# Reworking an antibody against an integron gene cassette protein

The target is a bacterial integron gene cassette protein: MSEYKFTQYFENDVLLKRPYLKKEWCIRVIQNPLKCEPQENNRFRFWGIIPEFDNKILRVITLENKTTIHNAFPDRRFKL

The starting antibody Fv, with heavy and light chains each numbered sequentially: VH: EVQLVESGGGLVQPGGSLRLSCAASEFTIKKAFMSWVRQAPGKGLEWVSVIVSDSIILYADSVKGRFTISRDSSKNTLYLQMNSLRAEDTAVYYCARGDVYYGFDYWGQGTLVTVSS VL: DIQMTQPPSPLFASVGDRVTITCRASQSIFYNLAWYQQKPGKAPKLLIYKASTLQSGVPSRFSGSGSETEFTLTISSLQPDDFATYYCQQVGVRGPTFGQGTKVEIK

Predicted structure:
């Protein structure tokens, strides 16, 4: 099983700002995304559906290795 | 209990069109992931399409551009519009309710589509 | 695309046998796997999701195990009602895929 890690920013900022987020949601999105693409600063962004959260789309941002989660938030503007 | 009832299947010639319906009861179709899954005679299961929301709709490559999934919330009904039908589209078509991560927990009994000259 | 492979069909068994059906994924799907039972003329029935979690109402003689690329459905003591075709499925929004099925037939 791949090991997943969370940055200090995620632990100390993202989760405090968005206490409804579950770490397990981020891992599921990375493992089974609707879409994945590179972004600035050698990061990757993933989109996935969260059934437990009214089927909202979560954007998850990882570092270059795709297994260290840096940020996550609902993305109401996502379209395929 | 949750029920899904498909209709609209039948015999159609290659190149023809057909619209399948799936009436849902005991839950609101607008709030659920709804899929079409097909099974050719004597063959295995093949996912066809899913509607997650009005803006998130996905198709298998084999049907993309020919099939359109939609829903009508006022009738609590899922649809599959099938155009440019081919012999390989011959199958029983199931309507299924699913969670993205947990599989398809409720299925209709299917409606047969036969594409033959 | 993720391909799901099940062993050749049919699998012959007798009532009371321990039956094991395997499923292999072409790449890691972690625990995102479901098992279905299908009888002739009927829709599939969900048995197991997340590789090992039993769906409500499914007899406890059914169990699932495995992760990543190799998965197993086990029927601890086959009953007459269990002669059917069993499908594994990679569960995902973009292109869920099914194995070709394993039919369990009476010996």
């Amino acid at each position: 099983m791949s090991e997943y890690k969370f940055t200090q920013y995620f632990e100390n900022d993202v989760l405090l700002k968005r206490p409804y987020l579950k770490k397990e949601w981020c891992i599921r999105v990375i493992q089974n995304p609707l879409k994945c693409e590179p972004q600035e600063n050698n990061r990757f962004r993933f989109w996935g559906i969260i059934p437990e959260f009214d089927n909202k789309i979560l954007r998850v941002i990882t570092l270059e290795n795709k297994t260290t989660i840096h940020n996550a938030f609902p993305d109401r503007r996502f379209k395929l | 209990e949750v029920q899904l009832v498909e209709s609209g299947g039948g015999l159609v010639q290659p190149g023809g069109s057909l619209r399948l319906s799936c009436a849902a009861s005991e839950f609101t179709i607008k709030k659920a992931f709804m899929s079409w899954v097909r099974q050719a005679p004597g063959k295995g299961l093949e996912w066809v399409s899913v509607i997650v929301s009005d803006s998130i709709i996905l198709y298998a490559d084999s049907v993309k551009g020919r099939f359109t999934i939609s829903r009508d919330s006022s009738k609590n009904t899922l649809y599959l519009q099938m155009n440019s039908l081919r012999a390989e589209d011959t199958a029983v078509y199931y309507c299924a309710r699913g969670d993205v991560y947990y599989g398809f927990d409720y299925w209709g009994q299917g409606t047969l589509v036969t594409v033959s000259s | 695309d993720i391909q799901m492979t099940q062993p050749p069909s049919p699998l012959f068994a007798s009532v009371g046998d321990r039956v094991t059906i395997t499923c292999r994924a072409s790449q890691s799907i972690f625990y995102n796997l479901a098992w279905y039972q299908q009888k002739p003329g009927k829709a599939p029935k969900l048995l197991i999701y997340k590789a090992s979690t039993l769906q409500s109402g499914v007899p406890s003689r059914f169990s699932g195990s495995g992760s990543e690329t190799e998965f197993t459905l086990t029927i601890s003591s086959l009953q007459p009602d269990d002669f059917a075709t069993y499908y594994c499925q990679q569960v995902g929004v973009r292109g869920p895929t099914f194995g070709q099925g394993t039919k369990v037939e009476i010996k």

All structures and binding effects here are computed, and only experiments could confirm them.

## Proline in place of light Arg94

Light Arg94, in CDR-L3, rests against the target's Leu34. Proline here may render the binder far less potent than the running best, which is the starting design. The mutant has no reliable modelled pose. Proline restricts the backbone and lacks an amide hydrogen, so it may distort the loop.

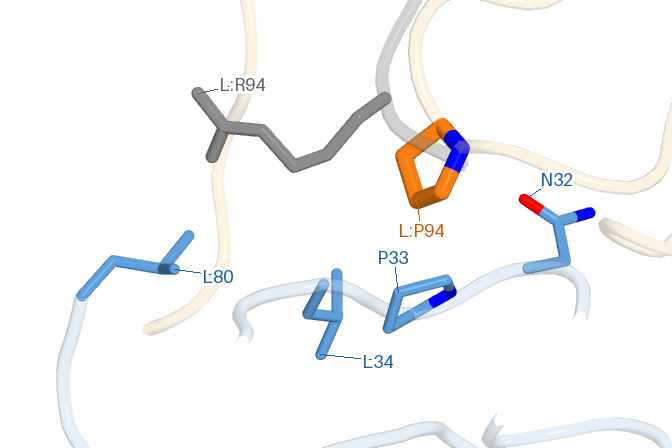
Proline (orange) in place of light Arg94 (gray), overlaid on the earlier pose, with target Asn32, Pro33, Leu34 and Leu80 in blue. In every panel, a dashed line is a polar contact in that particular model; only those that persist from model to model count as bonds in the text.

## Glutamine in place of light Arg94

The same arginine beside target Leu34 now becomes glutamine. In silico, this should leave affinity about unchanged, so arginine stays. Glutamine makes no lasting contact with the target. Neither the charge nor the side chain's packing seems essential, which points to the backbone as proline's problem.

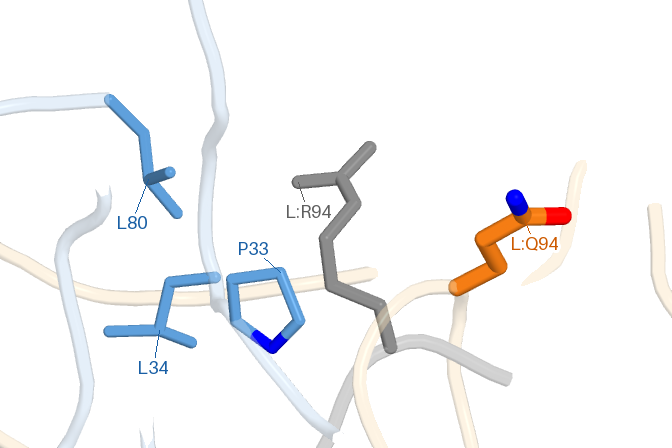
Glutamine in place of light Arg94, with target Pro33, Leu34 and Leu80.

## Alanine in place of heavy Val52

Heavy Val52, in CDR-H2, lies against Ile49 on a target strand. Alanine is predicted to be roughly neutral for binding, and valine is retained. The smaller side chain only grazes target Ile49 and Asn55, suggesting that valine's extra carbons contribute little.

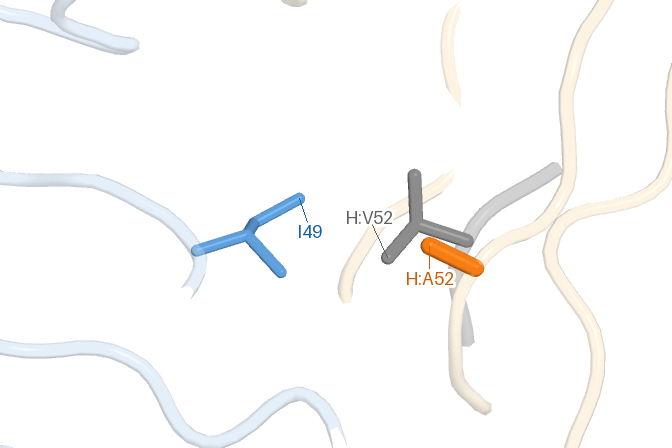
Alanine in place of heavy Val52, with target Ile49.

## Leucine in place of heavy Val100

Heavy Val100, in CDR-H3, brushes target Asn32, Ile49 and Pro51. With leucine in place, the binder about matches the running best in predicted binding, and valine stays. Leucine skims the same residues, so its added length apparently finds no pocket to fill.

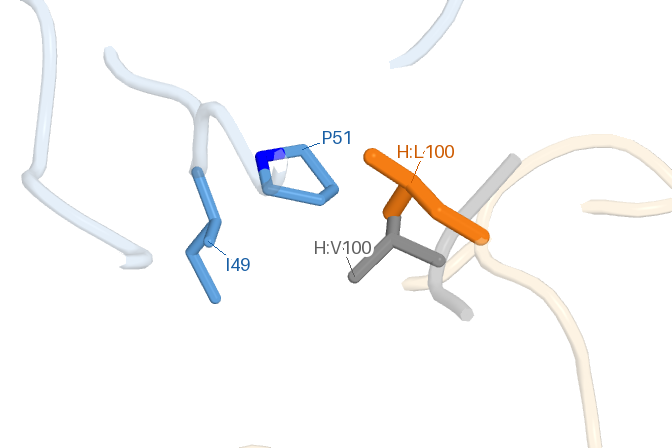
Leucine in place of heavy Val100, with target Ile49 and Pro51.

## Glutamine in place of light Phe30

Light Phe30, in CDR-L1, leans on the target's Met1 and on Gln31 in a helix. The glutamine mutant is predicted to bind far less tightly than the running best. It yields no trustworthy pose. A flexible, polar side chain probably cannot replace the ring's broad packing surface.

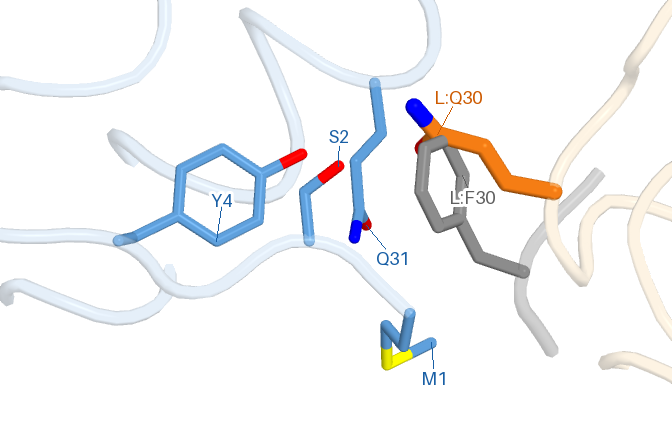
Glutamine in place of light Phe30, with target Met1, Ser2, Tyr4 and Gln31.

## Leucine in place of light Asn32

Light Asn32, also in CDR-L1, makes glancing contact with the target's Gln31 and Asn32. Leucine may render the binder less potent than the running best. Its position on the target becomes uncertain. Leucine is similar in size but cannot hydrogen-bond through its side chain, likely a poor match for these polar neighbors.

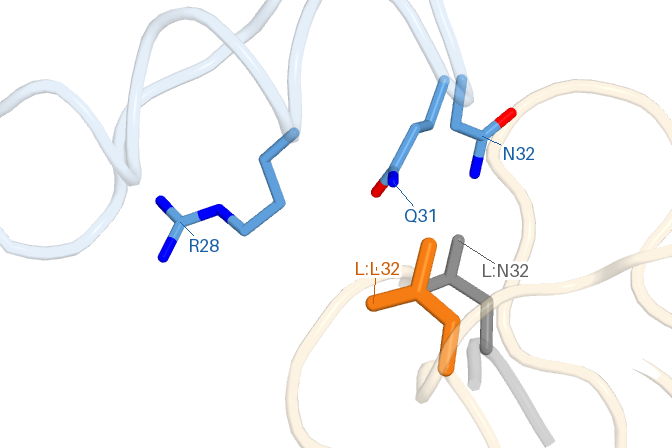
Leucine in place of light Asn32, with target Arg28, Gln31 and Asn32.

## Serine in place of light Tyr31

Light Tyr31, in CDR-L1, sits against target Met1. In silico, serine here should raise affinity, and this mutant becomes the running best. Serine has no persistent target contact, so new interactions don't explain the gain. A bulky ring against a potentially mobile chain end may have been more hindrance than help.

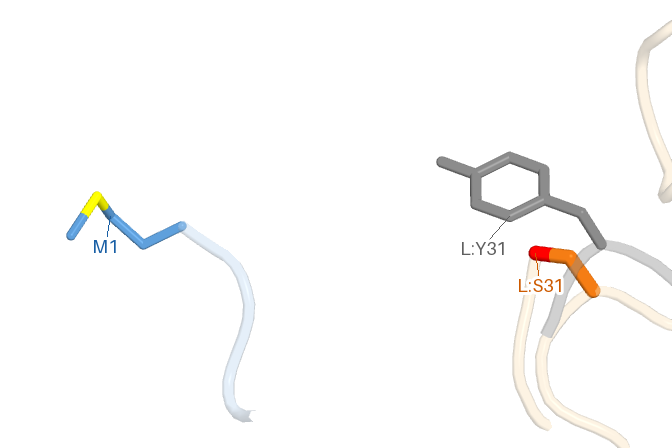
Serine in place of light Tyr31, with target Met1.

## Aspartate in place of heavy Tyr101, arginine in place of light Gly92

Heavy Tyr101, in CDR-H3, presses against target Arg28, Asn32, Ile49 and Pro51 and hydrogen-bonds to the Ile49 backbone. Light Gly92, in CDR-L3, grazes target Asn32. Together, aspartate and arginine are predicted to be highly detrimental to binding, and the pair is dropped. No dependable pose emerges. Lost ring packing or added bulk could be responsible, but this mutant cannot separate them.

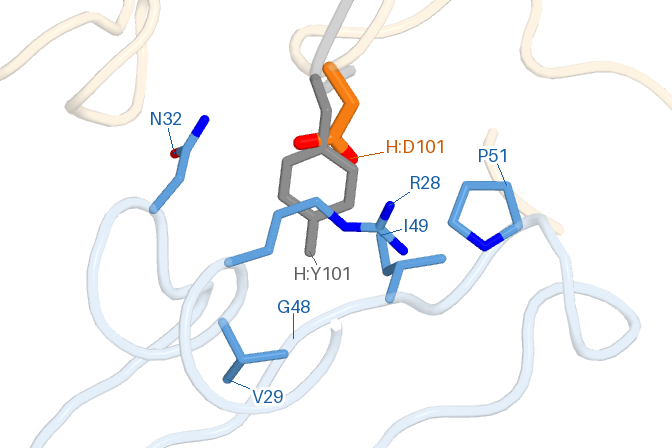
Aspartate in place of heavy Tyr101, overlaid on the earlier pose, with target Arg28, Val29, Asn32, Gly48, Ile49 and Pro51.

## Asparagine in place of light Val91

Light Val91, in CDR-L3, hydrogen-bonds through its backbone to target Asn32. With asparagine in place, the binder is predicted to outperform the running best, and takes over from it. The backbone bond survives, and heavy Val100 now settles against target Ile49. The benefit may be indirect, through how the neighboring heavy and light loops fit together.

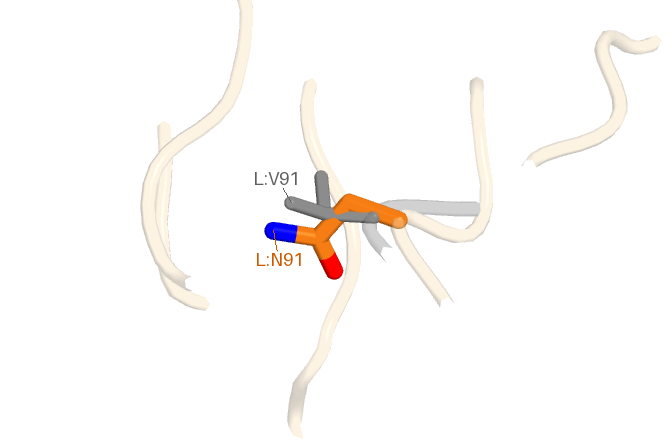
Asparagine in place of light Val91, with no target residue close enough to draw.

## Serines in place of heavy Ala32 and Gly98

Neither heavy Ala32, in CDR-H1, nor heavy Gly98, in CDR-H3, has a steady hold on the target. The double serine mutant is predicted to bind more tightly than the running best, and both replacements carry forward. Neither serine engages the target, and heavy Asp99 loses its packing on target Pro51, so the contacts don't account for the gain. The serines might steady the loops, though neither can be credited alone.

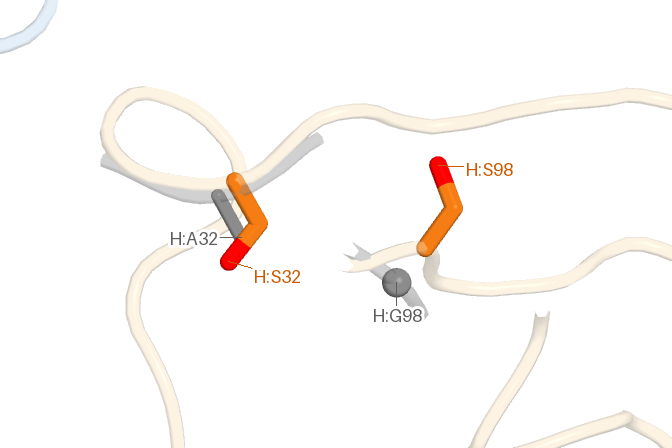
Serines in place of heavy Ala32 and Gly98, with no target residue close enough to draw.

## Aspartate in place of heavy Tyr101

Heavy Tyr101 still spans target Arg28, Asn32, Ile49 and Pro51 and bonds to the Ile49 backbone. Aspartate alone may render the binder far less potent than the running best. It forms a salt bridge with target Arg28, but the pose shifts. The charge pair apparently cannot make up for losing a large aromatic surface.

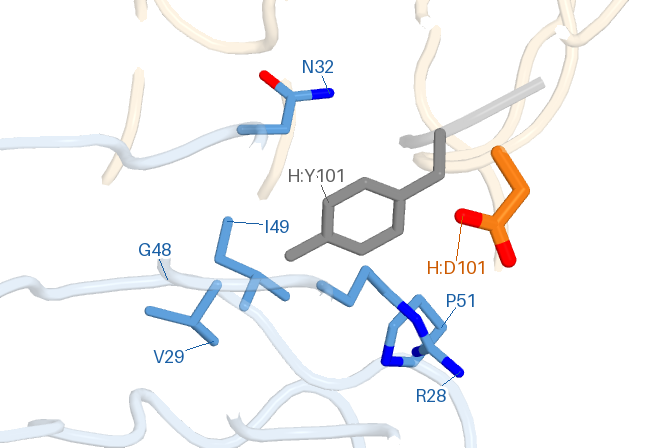
Aspartate in place of heavy Tyr101, with target Arg28, Val29, Asn32, Gly48, Ile49 and Pro51.

## Arginine in place of light Gly92

Light Gly92 makes only faint contact with target Asn32. In silico, arginine alone should lower affinity, so glycine stays. Arginine does pack against that asparagine, yet more contact need not mean a better fit. The loop may depend on glycine's small size or backbone freedom.

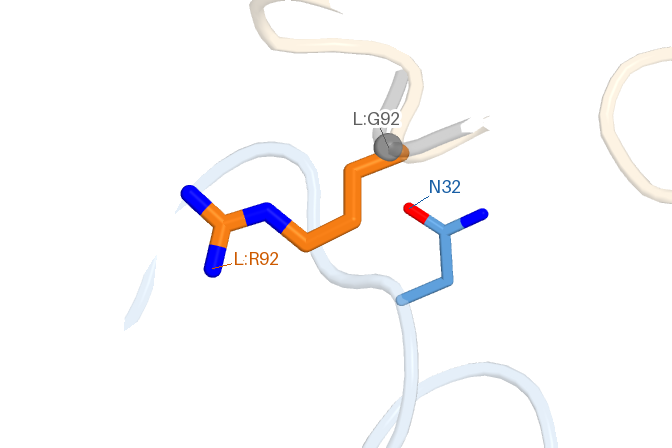
Arginine in place of light Gly92, with target Asn32.

## Aspartate in place of heavy Ser55

Heavy Ser55, in CDR-H2, just reaches target Lys79. Aspartate is predicted to be about neutral for binding and is not kept. It forms a salt bridge with the lysine, but such pairs often gain little, because both charges must give up favorable interactions with water.

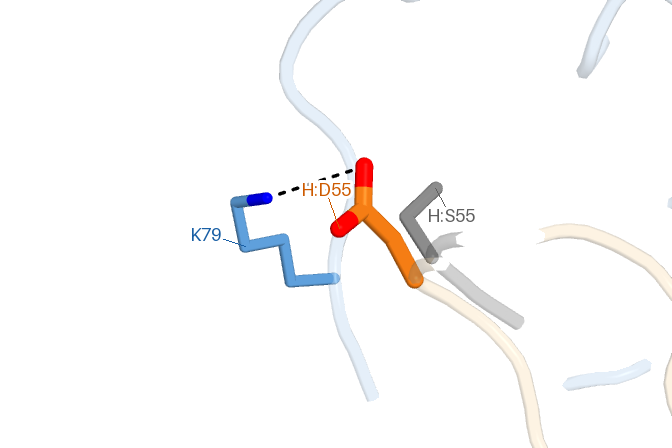
Aspartate in place of heavy Ser55, with target Lys79.

## Methionine in place of light Phe30

In the running best, light Phe30 rests on target Gln31. With methionine in place, the binder is predicted to fall far short of the running best. Methionine still meets Gln31, while heavy Tyr101 loses its packing on target Ile49. Taken with the glutamine mutant, this suggests that the position needs a flat, rigid ring, and that hydrophobicity is not enough.

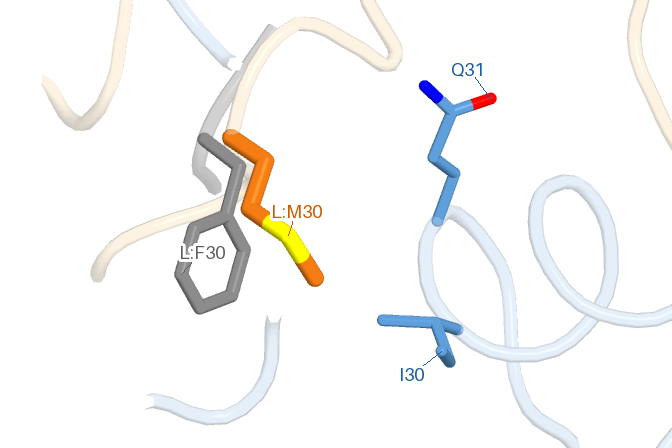
Methionine in place of light Phe30, with the old binder overlaid on the new pose beside target Ile30 and Gln31.

## Phenylalanine in place of heavy Leu58, arginine in place of light Gly92

Heavy Leu58, in CDR-H2, nestles against target Leu80, and light Gly92 skims target Asn32. The mutant carrying phenylalanine and arginine is predicted to bind far less tightly than the running best. Phenylalanine reaches target Leu34 as well as Leu80, arginine only brushes Asn32, and heavy Tyr101 slips off target Ile49. Arginine alone cost less, so the ring may add crowding, but it is not tested separately.

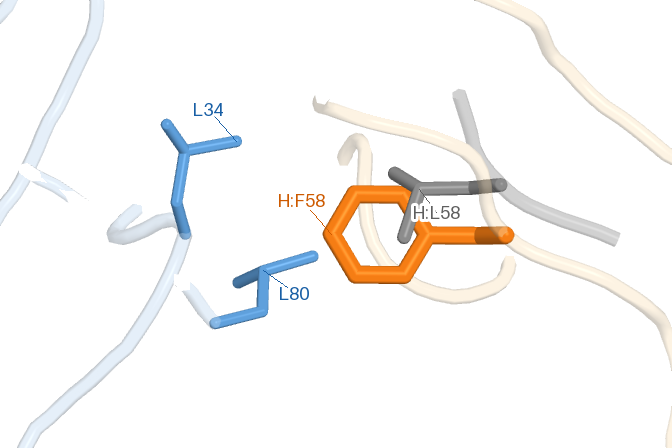
Phenylalanine in place of heavy Leu58, with target Leu34 and Leu80.

## Methionine in place of heavy Phe33

Heavy Phe33, in CDR-H1, covers target Ile49 and Asn55. Methionine may render the binder more potent, and this mutant becomes the running best. It keeps the Ile49 contact and lets go of Asn55.

The contacts of CDR-H3 change too. Heavy Asp99 regains target Pro51, the heavy Val100 backbone hydrogen-bonds to target Asn32, and heavy Tyr102 hydrogen-bonds to target Glu52. Heavy Tyr101 gives up its packing on Asn32 and Ile49 and its bond to the Ile49 backbone. A slimmer, flexible side chain at position 33 may let the neighboring loop seat better overall.

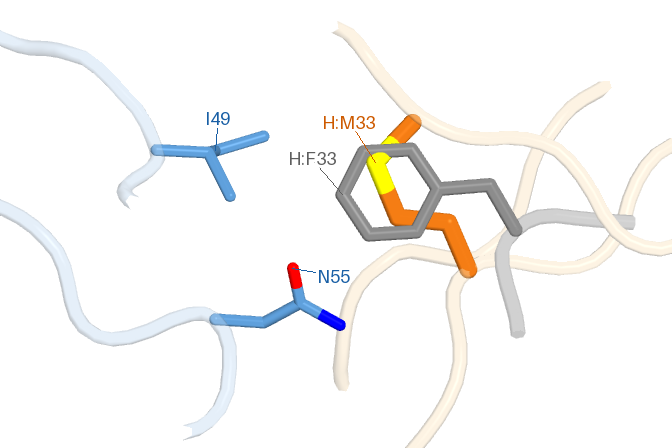
Methionine in place of heavy Phe33, with target Ile49 and Asn55.

## Phenylalanines in place of heavy Ile56 and Ile57

In CDR-H2, heavy Ile56 lies against the target's Ile57, while heavy Ile57 grazes target Leu80. In silico, phenylalanine at both positions should sharply lower affinity, and neither is kept. Heavy Phe56 meets target Leu34 and Leu80 instead, and heavy Phe57 finds no stable partner. Light Val93 gains target Ile49, but heavy Leu58 loses Leu80. The added bulk may disrupt the existing fit, though the two replacements' effects cannot be separated.

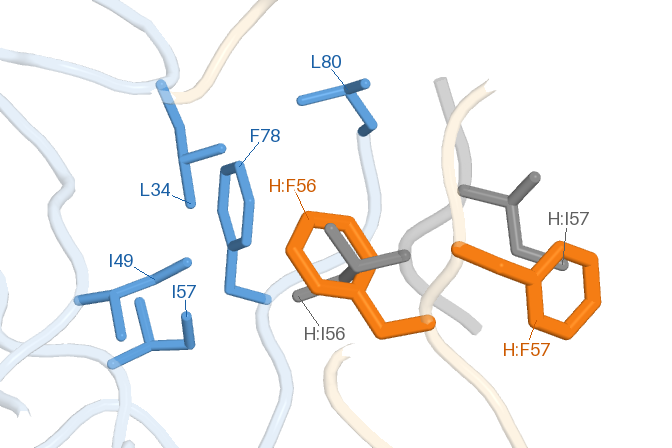
Phenylalanines in place of heavy Ile56 and Ile57, with target Leu34, Ile49, Ile57, Phe78 and Leu80.

## The overall best design

The best design carries light Ser31 and Asn91 with heavy Ser32, Met33 and Ser98. It is predicted to bind far better than the starting antibody, and its interface is modelled with confidence.

Its sequence: VH: EVQLVESGGGLVQPGGSLRLSCAASEFTIKKSMMSWVRQAPGKGLEWVSVIVSDSIILYADSVKGRFTISRDSSKNTLYLQMNSLRAEDTAVYYCARSDVYYGFDYWGQGTLVTVSS VL: DIQMTQPPSPLFASVGDRVTITCRASQSIFSNLAWYQQKPGKAPKLLIYKASTLQSGVPSRFSGSGSETEFTLTISSLQPDDFATYYCQQNGVRGPTFGQGTKVEIK

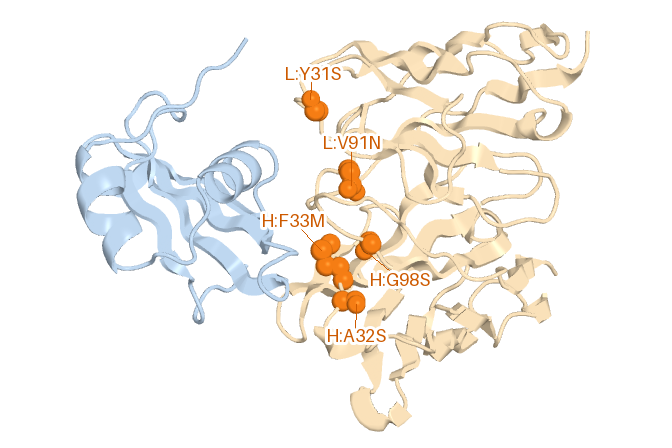
The final complex, with the target in pale blue, the binder in pale orange and the side chains that differ from the start as orange spheres.

## What this target wants from a binder

The predictions favor aromatic rings against the target's helix, with light Phe30 on Gln31 and heavy Tyr101 on Arg28. On the hydrophobic surface they favor aliphatic side chains: heavy Met33, Val52 and Val100 on target Ile49, heavy Ile56 on target Ile57, heavy Leu58 on target Leu80, and light Val93 on target Leu34. Heavy positions 52 and 100 tolerate modest changes in size.

Hydrogen bonds complete the modelled interface. The backbones of heavy Val100, light Asn91 and light Val93 bond to target Asn32. Light Asn32 and Arg94 bond to the target backbone at Gln31 and Leu34, respectively, and heavy Tyr102 bonds to target Glu52 while joining heavy Asp99 and Val100 against target Pro51.

The predictions also favor serine at light 31, asparagine at light 32 and 91, glycine at light 92, and the serine pair at heavy 32 and 98. They argue against removing either ring on the helix, putting proline at light 94 and, more tentatively, adding phenylalanines at heavy 56 to 58. A new salt bridge is not enough by itself, as neither the one to target Arg28 nor the one to Lys79 improves predicted binding.